Side-chain changes in a minibinder against CsrA

A valine near the start of a helix lies at the centre of the binding site on CsrA, a bacterial translational regulator. Around it are other small or nonpolar residues, a histidine, and a rim of mostly positive side chains. Structures and binding outcomes alike are computed, and nothing here has been measured.

Target sequence: MLVLSRQKDESIIIGDDVEVTIVDVRGDKVRLGITAPRSISVHRKEVYEAIQKEKQQKVKGASTNNG

Starting binder, 94 residues: SKRAFMNAIKLLMAGLVRLYLKIEEAPDDIDALELTISRLENTERRLDRVGKAIEAMDDEDLDDLMDDAYDLRDLAAYYISLAKDLVAEAKANQ

A model of the two together, with the target as the first chain:
Amino acid sequence: MLVLSRQKDESIIIGDDVEVTIVDVRGDKVRLGITAPRSISVHRKEVYEAIQKEKQQKVKGASTNNG
Amino acid sequence: SKRAFMNAIKLLMAGLVRLYLKIEEAPDDIDALELTISRLENTERRLDRVGKAIEAMDDEDLDDLMDDAYDLRDLAAYYISLAKDLVAEAKANQ
């Protein structure tokens, strides 16, 4: 696991095309700005998990139509 | 109330997830994309109103909920930008 120290307004680069910037630092929150090309999806983790759950439920719903 | 705001945000997030999936399912269908953009714009407005309603309560116990509403509003705007780029790309390929 790589660990980096970044101040407000500093960033990290992931590959050639993804930049993550520290927009604000508060006591219990860090605000992040993410720049990425359209081909790389970006979501909050709980939104991503809901997307994956919805995809799996569509598959399960199709299977249960025969039950 | 806090429960009412939580329920509104949960419902709007579920709608946002389904609209994102419509973009992913038909990324070259201009008519479907334009309908999805319209519904995302409505979702963005509703999340903005919810966030502003929470902010007006001026209750720091609700700050995380306010942040959730505004973050989801901004995610809706981001999805709108993705869909508009796909419309432009699909039109260029006609």
């Amino acid at each position: 696991m790589l660990v980096l120290s970044r101040q407000k307004d500093e960033s990290i680069i992931i590959g050639d095309d993804v930049e993550v910037t520290i927009v604000d630092v508060r006591g219990d929150k860090v605000r992040l700005g993410i720049t990425a090309p359209r081909s790389i999806s970006v979501h909050r983790k709980e939104v991503y998990e809901a997307i994956q759950k919805e995809k799996q439920q569509k598959v399960k719903g199709a299977s249960t139509n025969n039950g | 109330s806090k429960r009412a705001f939580m329920n509104a945000i949960k419902l709007l997030m579920a709608g946002l997830v389904r609209l994102y999936l419509k973009i992913e399912e038909a990324p070259d269908d201009i008519d479907a994309l334009e309908l999805t953009i319209s519904r995302l714009e409505n979702t963005e407005r509703r999340l903005d109103r919810v966030g502003k309603a929470i902010e007006a309560m001026d209750d720091e116990d609700l700050d995380d909920l306010m942040d959730d509403a505004y973050d989801l509003r901004d995610l809706a705007a981001y999805y709108i930008s993705l869909a508009k780029d796909l419309v432009a790309e699909a039109k260029a390929n006609q």

The binder's first helix lies against the target's helix, from V47 to K58. Its third helix runs past target R26 and K29 on the strands and R38, H43 and R44 in the loops. Each step alters the best design so far, called the parent.

Step 1 makes L86F in the third helix, where the leucine packs on target R38. The change is expected to leave the complex about as stable as before. Phenylalanine rests on the same arginine, and its larger ring apparently adds little. The parent is kept.

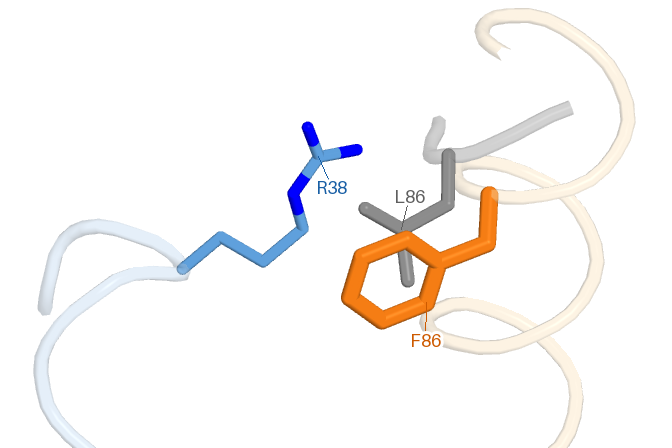
L86F beside target R38, with the old side chain in gray, the new one in orange and target residues in blue. Here and below, any dashes link polar atoms that lie close in one sampled model; some don't hold up in repeat predictions, and the text doesn't count them.

Step 2 combines D67G/L72V/E89R. Binder D67 forms salt bridges with target R26 and K29, L72 grazes R44 and V47, and E89 pairs with R38. Adding these changes should make binding weaker. The variant has no reliable placement on the target and is dropped. Removing one acid and reversing another's charge plausibly suits the positive rim poorly, but the effects cannot be separated.

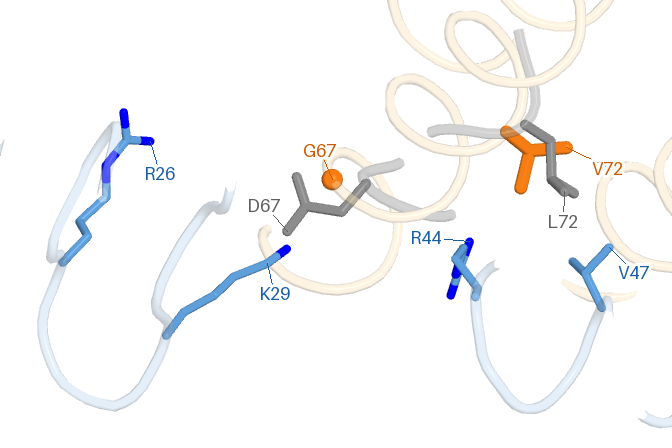
D67G and L72V with target R26, K29, R44 and V47.

Step 3 introduces L21E/D63Q/L75W. Binder L21 lies against target E54 and K55, D63 only brushes K29, and L75 covers V47. This variant's predicted binding is weaker than the parent's. Its position on the target is uncertain, and it is discarded. An acid beside target E54 or a bulky ring over V47 could be responsible, though neither is isolated.

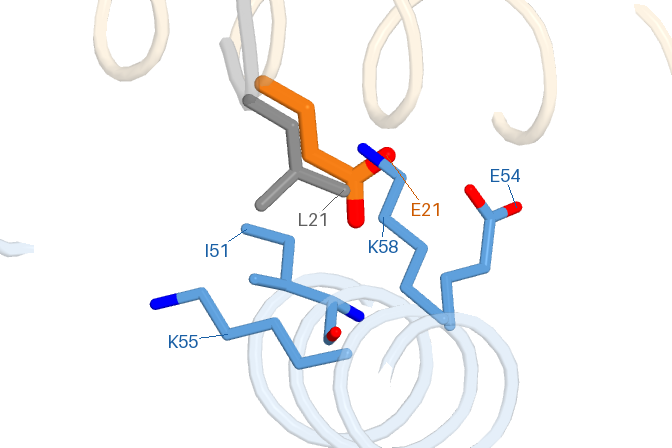
L21E with target I51, E54, K55 and K58.

Step 4 makes L75E, replacing the leucine on target V47. The change is expected to strengthen the complex. Glutamate still packs on V47, and now also lies against target R44 and hydrogen bonds to its backbone. A flexible, unbranched side chain may fit this junction of loop and helix better than leucine does. The variant becomes the parent.

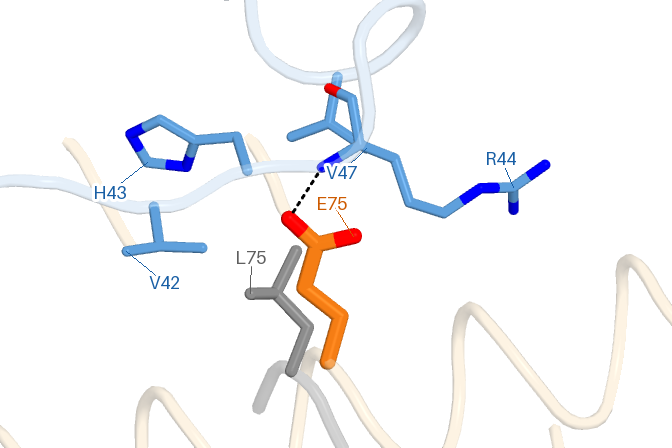
L75E with target V42, H43, R44 and V47.

Step 5 makes V17L in the first helix, where valine sits against target A50 and I51. With this change, modelled binding is far weaker. No dependable arrangement of the complex emerges, perhaps because the longer side chain does not fit where the helices meet. The parent stands.

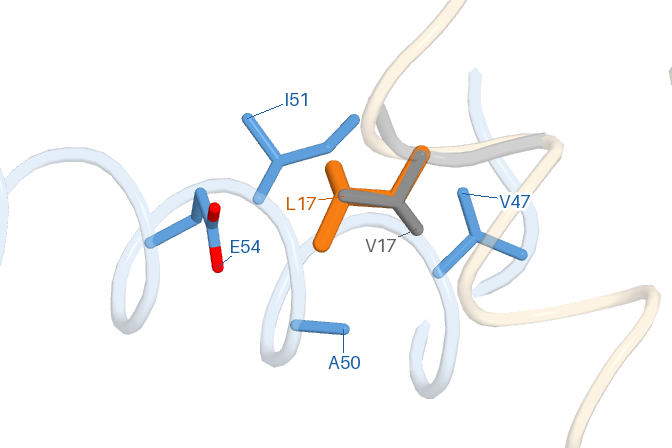
V17L, laid onto the earlier design's pose, with target V47, A50, I51 and E54.

Step 6 combines L21I/D63E/E89D. Binder L21 packs on target E54 and K55, D63 is at the fringe of K29, and E89 forms a salt bridge with R38. The variant is predicted to bind more strongly than the parent. I21 packs on target I51 and E54, E63 remains marginal, and D89 keeps the bridge. Binder R18 also gains a salt bridge with target E54, while M13 reaches E46 and D85 reaches R38. Closer nonpolar packing with unchanged charges may explain the gain, though no single change can be credited. All three are carried forward.

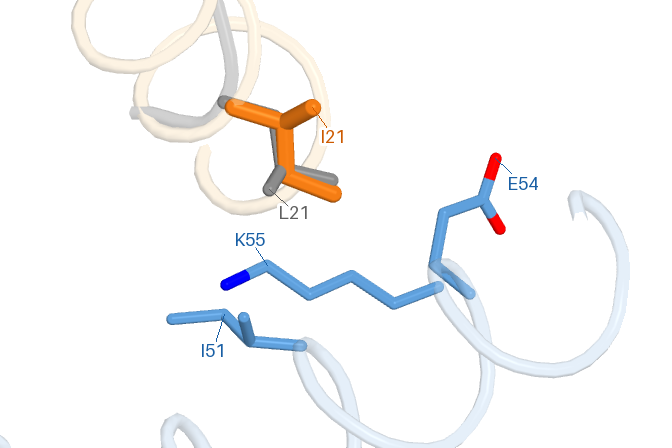
L21I with target I51, E54 and K55.

Step 7 makes Y79L in the third helix. The tyrosine both packs on target H43 and hydrogen bonds to it. The change is expected to weaken the complex. Leucine makes no lasting contact with the target, and binder E75 leaves R44 to hydrogen bond with H43. The tyrosine's ring and hydroxyl seem to provide something that leucine cannot, and it stays.

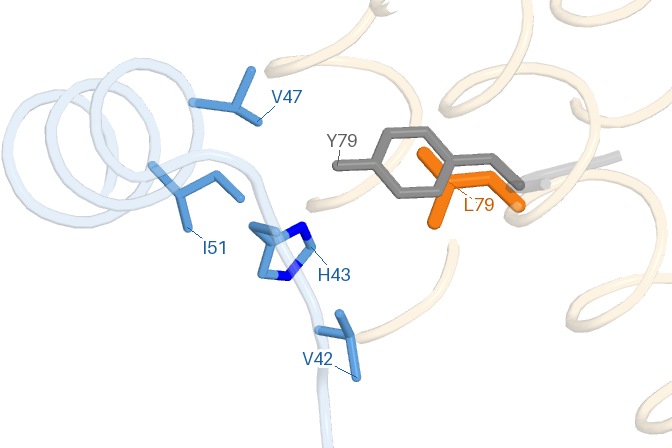
Y79L with target V42, H43, V47 and I51.

Step 8 makes Y79A, replacing the same partner of target H43 with a small side chain. This should make binding weaker. Alanine also fails to hold the target. Binder E75 again bonds to H43 and Y20 gains contact with V47, but R18 loses its bridge to E54. Since both replacements fall short, the missing tyrosine contact is the likely cause. The parent is retained.

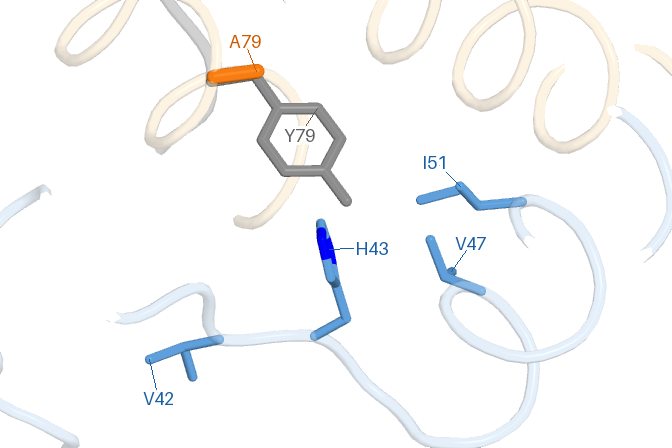
Y79A with target V42, H43, V47 and I51.

Step 9 returns to V17L, now in the parent carrying I21, with the valine still on target A50 and I51. Predicted binding is weaker than the parent's. The binder shifts, and L17 lies on V47 and A50. Binder Y20, E24 and D64 find new partners, but M13 loses target E46 and V47, and R18 loses its bridge to E54. As in step 5, leucine appears too large for this spot and is not kept.

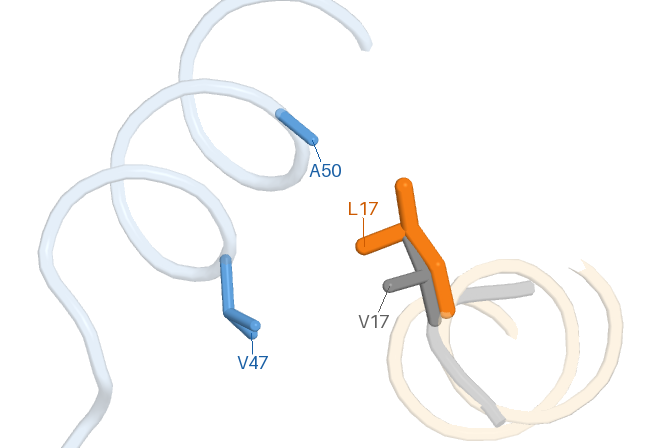
V17L with target V47 and A50, the old binder laid onto the new pose.

Step 10 makes D67G alone. In this parent the aspartate packs on target K29 and forms a salt bridge with it. The change is expected to weaken the complex. Glycine scarcely reaches the lysine, and binder D64 loses its own bridge to K29. The acids probably work as a pair, and glycine may also loosen the helix that carries them. D67 remains.

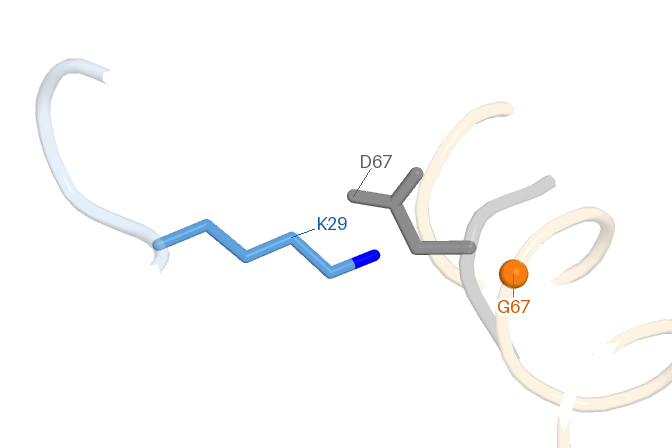
D67G beside target K29.

Step 11 combines R18K/L86Q. Binder R18 forms a salt bridge with target E54, and L86 by now only skims R38. Adding these changes should make little difference to binding. K18 packs on E54 without the bridge, and Q86 stays peripheral, suggesting that neither position bears much load. The parent is unchanged.

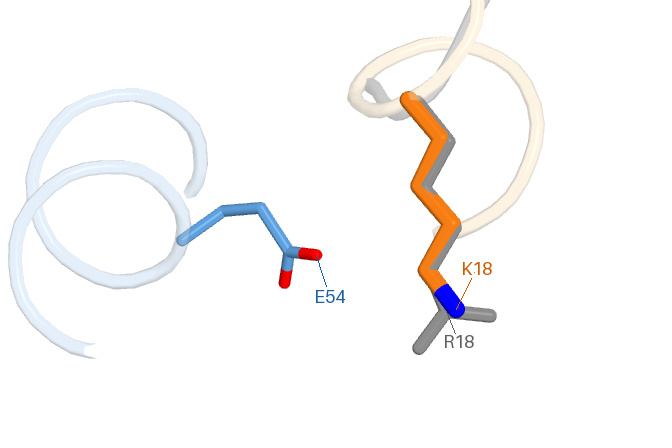
R18K beside target E54.

Step 12 makes E75M. The glutamate packs on target R44 and V47 and bonds to the R44 backbone. This variant's computed binding is on par with the parent's. Methionine packs on target H43 instead. Binder D71 gains a salt bridge with R44 and Y78 meets V42, while the R18 bridge is lost. A negative charge at position 75 thus seems dispensable when another flexible chain fills the space and neighbours compensate. E75 is kept.

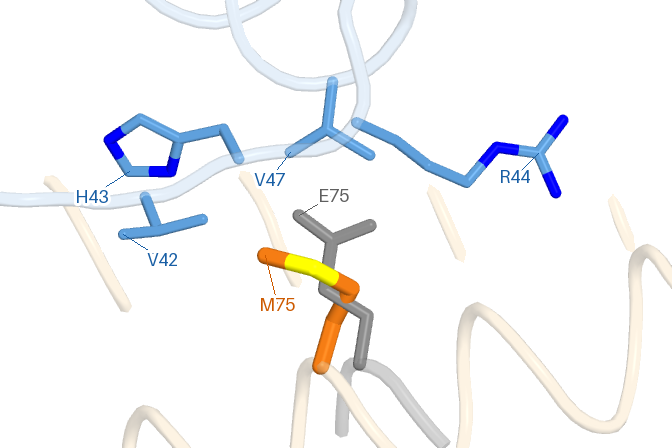
E75M with target V42, H43, R44 and V47.

Step 13 makes L16Y at a first-helix position with no persistent target contact. The change is expected to strengthen the complex. Tyrosine reaches target V47, and binder E75 trades that valine for a salt bridge with R44. Binder M13 leaves target E46, R18 now merely packs on E54, and D68 comes close to the like-charged E46. The ring's cover of V47 and the new bridge probably outweigh these costs. This variant becomes the parent.

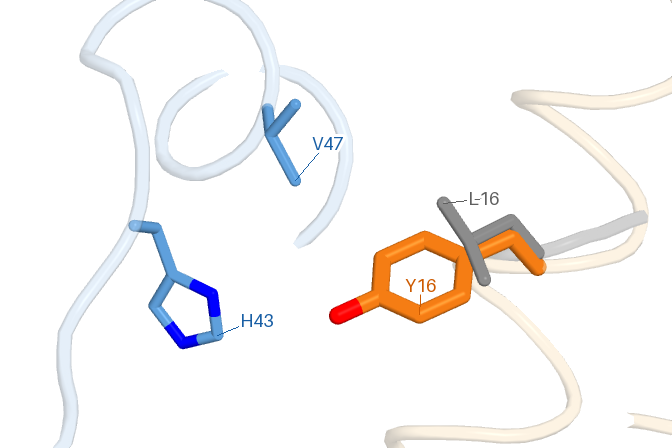
L16Y with target H43 and V47.

Step 14 combines E24D/L72Y. Binder E24 pairs with target K55, and L72 lightly touches R44 and V47. Together the changes should make binding far weaker. D24 keeps the salt bridge and Y72 packs on R44 and V47, while binder D71 and E75 stop packing on R44 and D68 is no longer close to E46. Crowding by the ring is possible, but the contacts do not explain so large a loss, and neither change is isolated. Both are dropped.

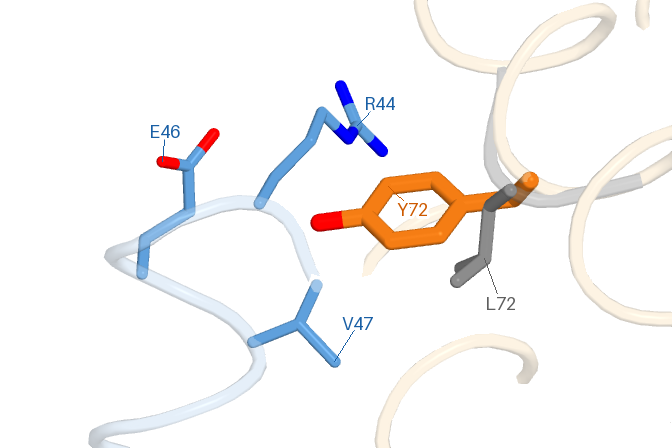
L72Y with target R44, E46 and V47.

Step 15 combines D68N/L82I. Binder D68 forms a salt bridge with target R44 but also lies near the acidic E46, and L82 packs on R38. The variant's predicted binding is stronger than the parent's. N68 hydrogen bonds to R44 without the like-charge contact, I82 stays on R38, and binder L86 packs there again. Relief of repulsion and a better fit around R38 are both plausible reasons. The two changes are adopted together.

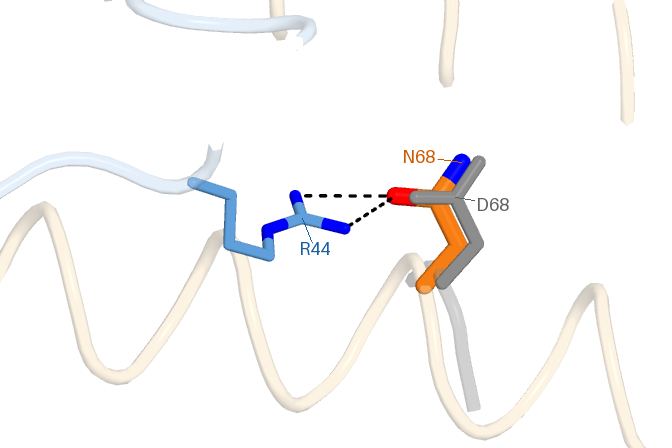
D68N beside target R44.

Step 16 makes V17A, where the valine now packs on target A50, I51 and E54. The change is expected to leave the complex essentially unchanged. Alanine keeps A50 and I51, and binder M13 gains contact with E46 and A50. This position seems to accept a smaller side chain more readily than a larger one. The parent is retained.

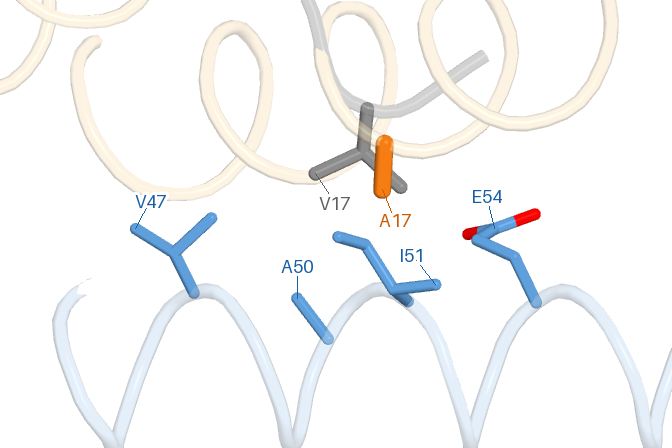
V17A with target V47, A50, I51 and E54.

The best design is the step 15 variant, which carries L16Y/L21I/D63E/D68N/L75E/L82I/E89D. It is predicted to bind far better than the starting binder, and its interface is modelled with confidence.

Final sequence: SKRAFMNAIKLLMAGYVRLYIKIEEAPDDIDALELTISRLENTERRLDRVGKAIEAMDDEDLEDLMDNAYDLRDEAAYYISIAKDLVADAKANQ

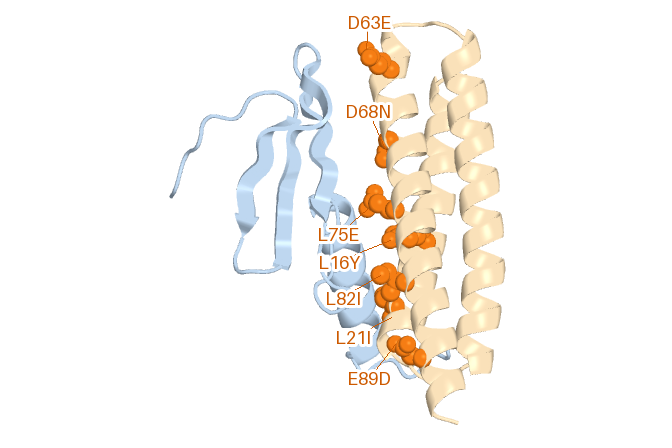
The whole final complex, with the target in pale blue, the binder in pale orange and side chains that differ from the start as orange spheres.

The predictions favor a closely fitted nonpolar face against target V47, A50 and I51, supplied by binder M13, Y16, V17, Y20 and I21. Position 16 benefits from tyrosine, whereas position 17 needs to stay small, as valine or alanine. Position 79 favors tyrosine against target H43. Near target R44, position 75 suits a flexible, unbranched glutamate or methionine, and the best design has an acid at 71 and a neutral hydrogen-bonding residue at 68, close to target E46.

Along the rim, the favored design sets binder acids against target bases: D64 and D67 at K29, D67 also at R26, D89 at R38, and E24 and E25 at K55 and K58. Of these, only D67 is changed in isolation, and replacing it with glycine lowers predicted binding. Binder I82 packs on target R38, while positions 18 and 86 appear tolerant. The changes to avoid are leucine at 17, leucine or alanine at 79, and glycine at 67, together with the combinations E24D/L72Y, D67G/L72V/E89R and L21E/D63Q/L75W.